Engineer: What surface does this nanobody cover on beta-1,4-galactosyltransferase? Both chains are numbered sequentially, with no antibody numbering scheme.

The target is: MILLSIGNHTQQFDRLLTKMDNLVADGKIKDVIAVIGNSPYEPKNYKWYRFVDYKKYTELEKKSSVVVVHAGVGSIMSALELGKPVVVVPRQAKFNEHIDDHQVYTAKELEKQGKVIAVYDISDLADAIKMAEKFKPKGMKDKSTVLDIIKSKLDEWS

The starting nanobody is: QVQLQESGGGLVQAGGSLRLSCAASGRTFSSYTMGWFRQAPGKEREFVATVLPTIEKAVYADFVKGRFTLSRDNAKNMVYLQMNSLKPEDTAVYYCGAREGYSVSKNPKYRDYWGQGTQVTVSS

Computed backbone of the complex, before any changes:
């Protein structure tokens, strides 16, 4: 099962939701469950919720073989703490998905550290998901390493 | 910070084979996504193949259609591109490109380090 989560931002992330919908329709991926927040697009080919509580979200994460998320630090760290392969699609200001490009910087840093597989051009999403099935993120067994990543990211963003 | 040098290019007749090599020097080769790109005269640099760190499976451009095989040898800091059934349209300068981390991007702008390139010429 693939868990898709796009965060609770007021801005849409329909670029990701529609691409995932097309990939399911074309038989490129299957068994997708999404948490779509405030985004207006309603997927046709996979199950979705707008919002779920923490307990339900954790249940979905535990059942997942791959987690596809926006580049929110909380969402990424939650999946990594469970040892899940993470595909990150950062929200970009040019697509009206966020007020700035902070998620792009988060994605680039975690990609470089071997924590996630990052997707910047949505056309790469299918290959990224396929590769994620074989991906083991580095250093996720050590909570102190996770805290060091967060601290480094906060320093870069300041 | 890796330095990359391609080799193995040359002139070959259509239907022939070449094996390109990319020698990497510098730190932590095994943590780099490695890839091959090509640039024909008057065209933009285009994706050929890439392999992520620790993942054996490679991603290929659609035009490859099973003719090329990418492999890496972390012990020797080498990446290879075996090119079979070569066509005149495969004529290009072939570049080895690298980025630290996991990137399946087919866009050349998501590679940070490049070799000098090696010329492949396929005659009809």
């Amino acid at each position: 099962m693939i868990l898709l989560s796009i965060g609770n931002h007021t801005q849409q992330f329909d670029r990701l939701l529609t691409k995932m919908d097309n990939l399911v329709a074309d038989g490129k991926i299957k068994d997708v469950i999404a948490v779509i927040g405030n985004s207006p697009y309603e997927p046709k080919n996979y199950k979705w919720y707008r919002f779920v509580d923490y307990k339900k979200y954790t249940e979905l994460e535990k059942k997942s073989s791959v987690v596809v998320v926006h580049a929110g630090v909380g969402s990424i760290m939650s999946a990594l703490e469970l040892g899940k392969p993470v595909v990150v699609v950062p929200r970009q200001a040019k697509f009206n998905e966020h007020i700035d490009d902070h998620q792009v910087y988060t994605a680039k840093e975690l990609e470089k550290q071997g924590k996630v597989i990052a997707v910047y051009d949505i056309s790469d999403l299918a290959d990224a998901i396929k590769m994620a099935e074989k991906f083991k993120p580095k250093g996720m067994k050590d909570k102190s390493t996770v805290l060091d990543i967060i601290k480094s990211k906060l320093d870069e963003w300041s | 910070q890796v330095q990359l040098q391609e080799s193995g290019g040359g002139l070959v007749q259509a239907g022939g084979s070449l094996r390109l090599s990319c020698a990497a020097s510098g730190r932590t080769f095994s943590s780099y996504t490695m890839g091959w790109f090509r640039q024909a005269p008057g065209k933009e640099r285009e994706f050929v193949a890439t392999v992520l760190p620790t993942i054996e499976k490679a991603v290929y451009a659609d035009f490859v259609k099973g003719r090329f095989t990418l492999s890496r040898d972390n012990a020797k800091n080498m990446v290879y591109l075996q090119m079979n059934s070569l066509k005149p349209e495969d004529t290009a300068v072939y570049y080895c490109g690298a980025r630290e981390g996991y990137s399946v991007s087919k866009n050349p702008k998501y590679r940070d380090y490049w070799g000098q390139g090696t010329q492949v010429t396929v005659s009809s």

Analyst: Its CDR2 and CDR3 loops cover a short strand and the neighboring helices and loops. There the target offers hydrophobic Ile117, Met131 and Phe135 among charged residues such as Glu111, Asp127 and Lys134. All structures and outcomes here come from computation, not from measurement.

Engineer: Binder Leu52, in CDR2, rests against target Ile117. What does L52V do?

Analyst: Predicted affinity falls, so leucine stays. The variant has no reliable modelled pose, but valine may be too short to reach Ile117.

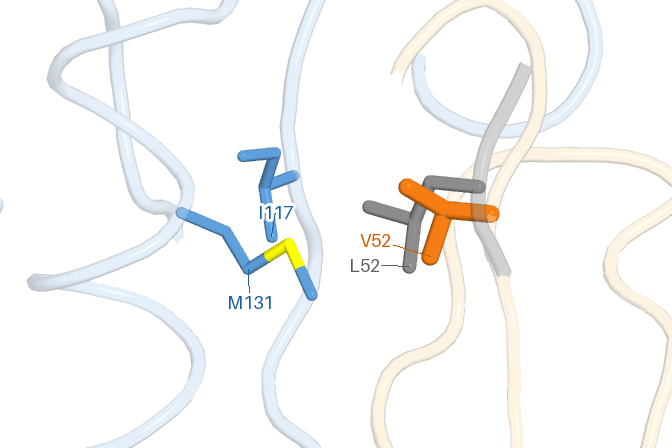
L52V beside target Ile117 and Met131, with the old side chain gray, the new one orange and target residues blue. Each close-up shows one of several predicted models, with close polar atoms joined by dashes; only those that persist from model to model count as bonds in the text.

Engineer: Arg99 in CDR3 forms a salt bridge with target Glu111. How about R99F?

Analyst: It is strongly disfavored by the calculation, and its placement is uncertain. Phenylalanine cannot pair with a carboxylate, so losing the bridge is the likely cost.

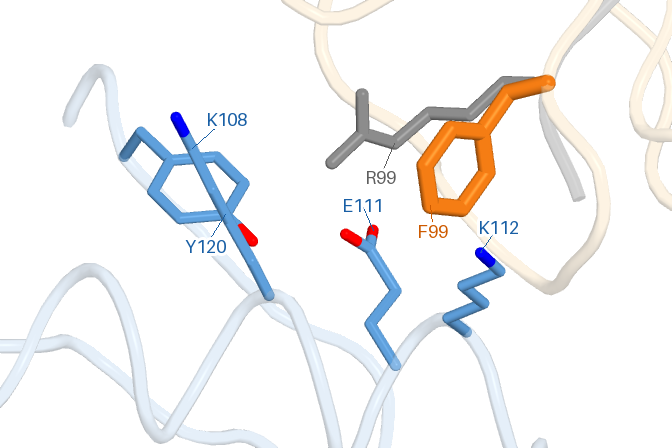
R99F with target Lys108, Glu111, Lys112 and Tyr120.

Engineer: Lys57 in CDR2 touches target Met131 and lies near target Lys130. What happens with K57E?

Analyst: Predicted affinity rises sharply, and this becomes the working design. Glu57 lies against target Lys134 and forms a salt bridge with it, although binder Leu52 loses contact with Ile117. Replacing repulsion between lysines with attraction probably explains the gain.

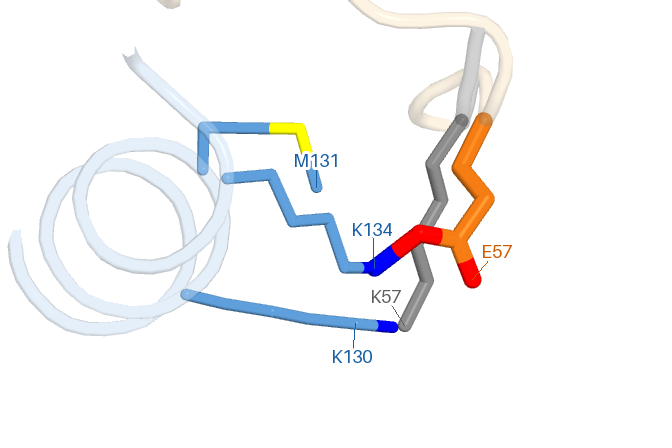
K57E with target Lys130, Met131 and Lys134.

Engineer: Nearby, binder Ile55 contacts target Met131, Lys134 and Phe135. How does I55L compare with the working design?

Analyst: It ranks far lower. Leucine keeps Met131 and Lys134 but loses Phe135, and new hydrogen bonding from binder Ser103 to target Glu111 does not compensate. Isoleucine's branching seems to fit this patch better.

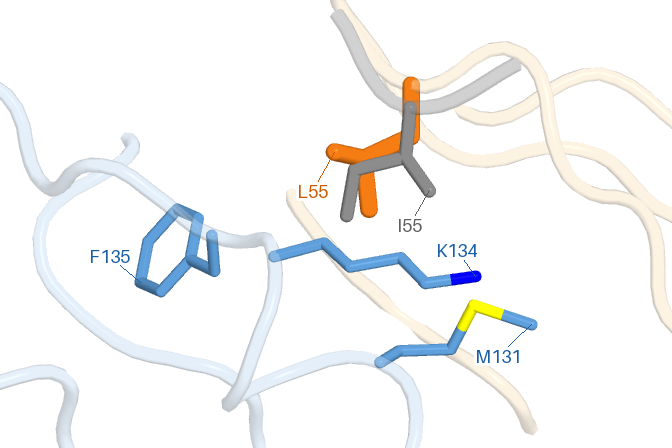
I55L with target Met131, Lys134 and Phe135.

Engineer: Tyr102 in CDR3 lies against target Gly114, Ile117 and Phe135. What about Y102G?

Analyst: That variant is expected to be a much weaker binder. No dependable pose emerges, but glycine presumably leaves the hydrophobic surface uncovered and loosens the loop.

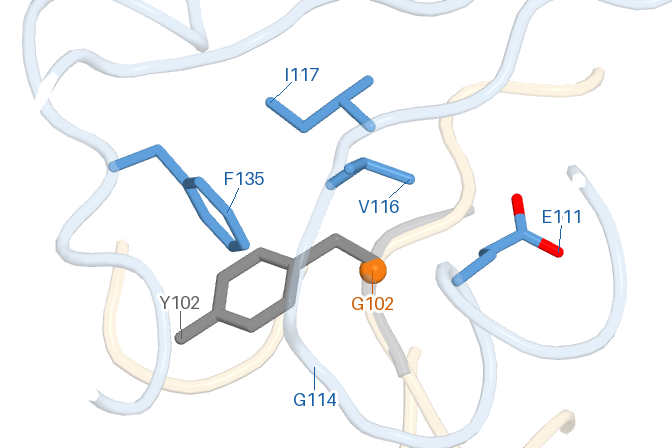
Y102G with target Glu111, Gly114, Ile117 and Phe135.

Engineer: And replacing that same tyrosine through Y102W?

Analyst: It ranks lower. Tryptophan touches target Ile117, Lys134 and Phe135 but not Gly114. Meanwhile binder Ile55 loses Phe135, and binder Val59 loses target Asp127 and Met131. The larger ring may disturb the surrounding fit.

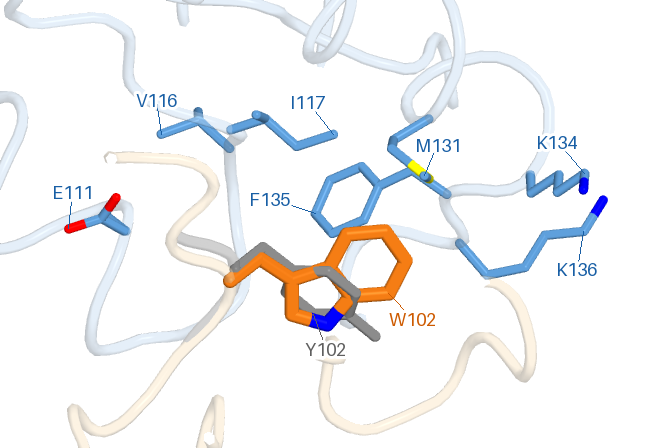
Y102W with target Ile117, Met131, Lys134 and Phe135.

Engineer: Ser31 in CDR1 only grazes target Lys138. What does S31T change?

Analyst: Predicted affinity is essentially unchanged, so serine stays. Threonine makes no persistent target contact, which suggests a peripheral position.

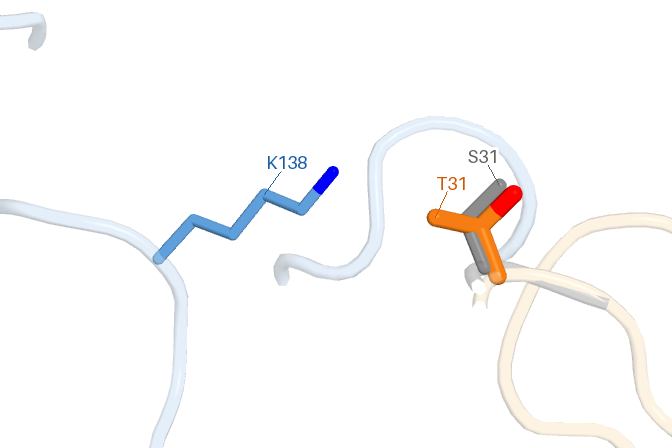
S31T with target Lys138.

Engineer: Ser105 in CDR3 lightly touches target Asp121 and Asp124. How does S105L fare?

Analyst: It is strongly favored by the calculation and joins K57E in the working design. Leucine itself only brushes target Tyr120 and Asp124. However, binder Leu52 regains Ile117, and binder Tyr102 gains packing and a backbone hydrogen bond with target Glu111. The benefit may be indirect, through a better seated CDR3.

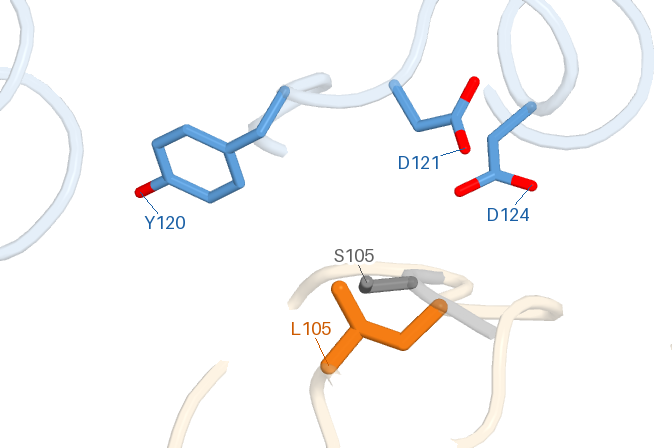
S105L with target Tyr120, Asp121 and Asp124.

Engineer: Its neighbor Lys106 leans on target Asp124 and forms a salt bridge with Asp127. What follows from K106N?

Analyst: Predicted affinity falls steeply, and the pose becomes uncertain. Asparagine is shorter and neutral, so it probably cannot serve this acidic patch as lysine does.

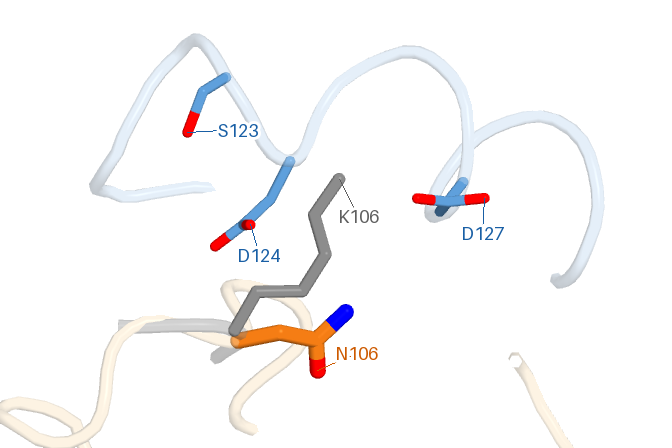
K106N laid onto the earlier design's pose, with target Ser123, Asp124 and Asp127.

Engineer: Tyr110 in CDR3 currently contacts target Asp121. What about Y110V?

Analyst: The mutation is computed to be very unfavorable. Valine has no lasting target contact, though binder Ser103 gains a backbone hydrogen bond to target Glu111. The position appears to need the ring's reach.

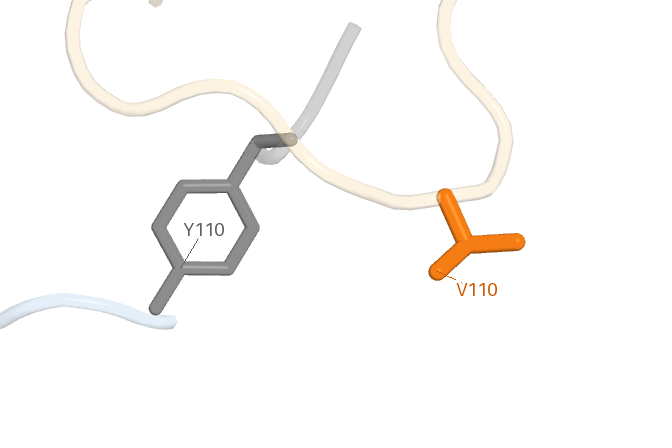
Y110V, with the old binder laid onto the new pose and no target residue close enough to draw.

Engineer: Glu100 in CDR3 now just skims target Glu111 and Lys112. How does E100D rank?

Analyst: Lower. Aspartate settles against Lys112, and binder Tyr102 gains a hydrogen bond between its backbone and that of Glu111. But Tyr102 stops packing against Glu111, and binder Tyr110 loses target Asp121. Those losses may outweigh the gains.

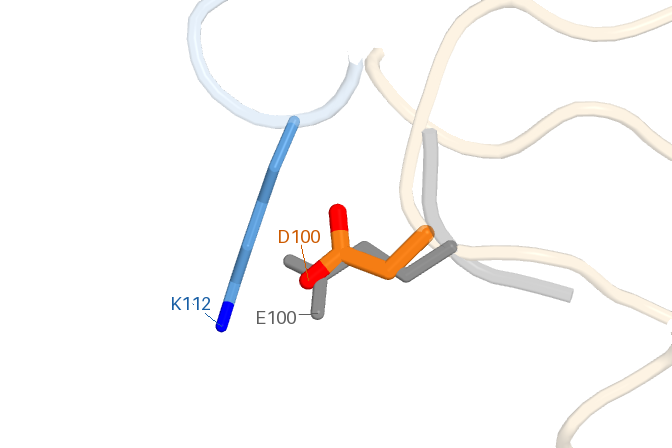
E100D with target Lys112.

Engineer: Ala58 in CDR2 has no consistent contact with the target. What does A58W do?

Analyst: It is expected to give a far weaker binder. Tryptophan only grazes target Met131, while binder Glu57 picks up target Lys130 and binder Tyr110 loses Asp121. The bulk may shift the nanobody while adding little packing of its own.

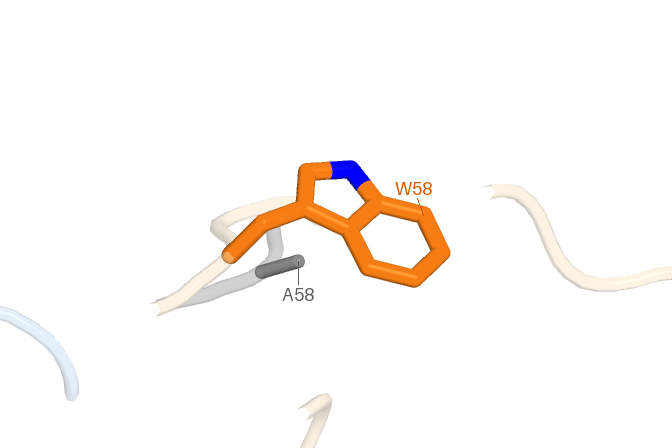
A58W, with no target residue close enough to draw.

Engineer: Back at binder Glu100, on the fringe of target Glu111 and Lys112, what about E100K?

Analyst: The calculation disfavors it. Lysine keeps the same faint contacts, and the backbones of binder Tyr102 and target Glu111 gain a hydrogen bond. The contacts don't explain the drop, and since aspartate also ranks lower, charge alone cannot account for both results.

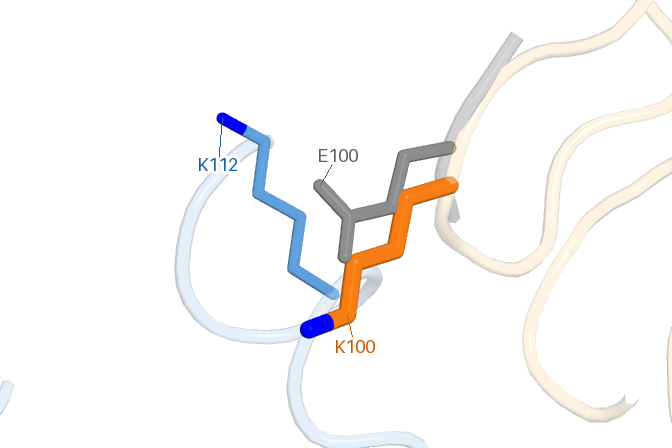
E100K with target Lys112.

Engineer: Binder Leu105 brushes target Tyr120 and Asp124. How does L105R do?

Analyst: It ranks far lower, with no trustworthy pose, despite the aspartates nearby. As leucine outranks both serine and arginine, the position seems to prefer a nonpolar side chain of moderate size.

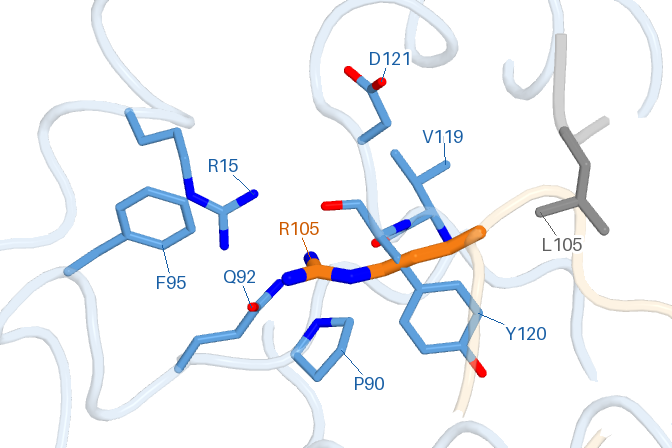
L105R laid onto the earlier design's pose, with target residues including Phe95, Val119, Tyr120 and Asp121.

Engineer: Binder Tyr102 now touches target Glu111, Gly114, Ile117 and Phe135, with backbone hydrogen bonds to Glu111 and Ala118. What does Y102W do with Leu105 present?

Analyst: Predicted affinity falls sharply. Tryptophan keeps Gly114 and Phe135 and bonds backbone to backbone with Glu111, but loses the Ala118 bond and the packing against Glu111 and Ile117. In both settings, the bigger ring seems to fit less well than tyrosine.

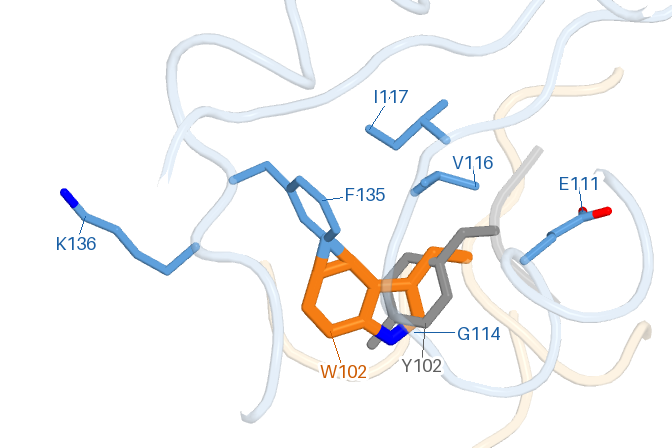
Y102W in the Leu105 design, with target Glu111, Gly114, Ile117 and Phe135.

Engineer: Which design ranks highest overall?

Analyst: K57E+S105L, which has a confidently modelled interface and is expected to be a much stronger binder than the start.

Its sequence is: QVQLQESGGGLVQAGGSLRLSCAASGRTFSSYTMGWFRQAPGKEREFVATVLPTIEEAVYADFVKGRFTLSRDNAKNMVYLQMNSLKPEDTAVYYCGAREGYSVLKNPKYRDYWGQGTQVTVSS

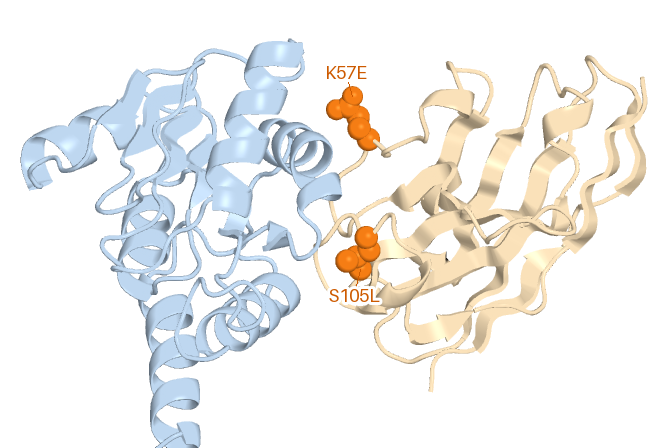
The whole final complex, with the target pale blue, the binder pale orange and the K57E+S105L side chains as orange spheres.

Engineer: So what does this target want from a binder?

Analyst: The predictions favor charges matched to local partners: binder Glu57 with target Lys134, Arg99 with Glu111, and Lys106 with Asp127. They also favor closely fitted packing, with binder Leu52 on target Ile117, Ile55 on Met131 and Phe135, Tyr102 across Gly114, Ile117 and Phe135, and Tyr110 on Asp121. Leucine is preferred at binder position 105, perhaps as loop support, and glutamate at 100. Binder Val59, Ser103 and Val104 also contact the target, but no variant tests them.

The changes to avoid in the binder, by these predictions, are removing salt bridges, placing positive charge at 57, 100 or 105, shrinking or rebranching the packing residues, and adding tryptophan's bulk at 58 or 102.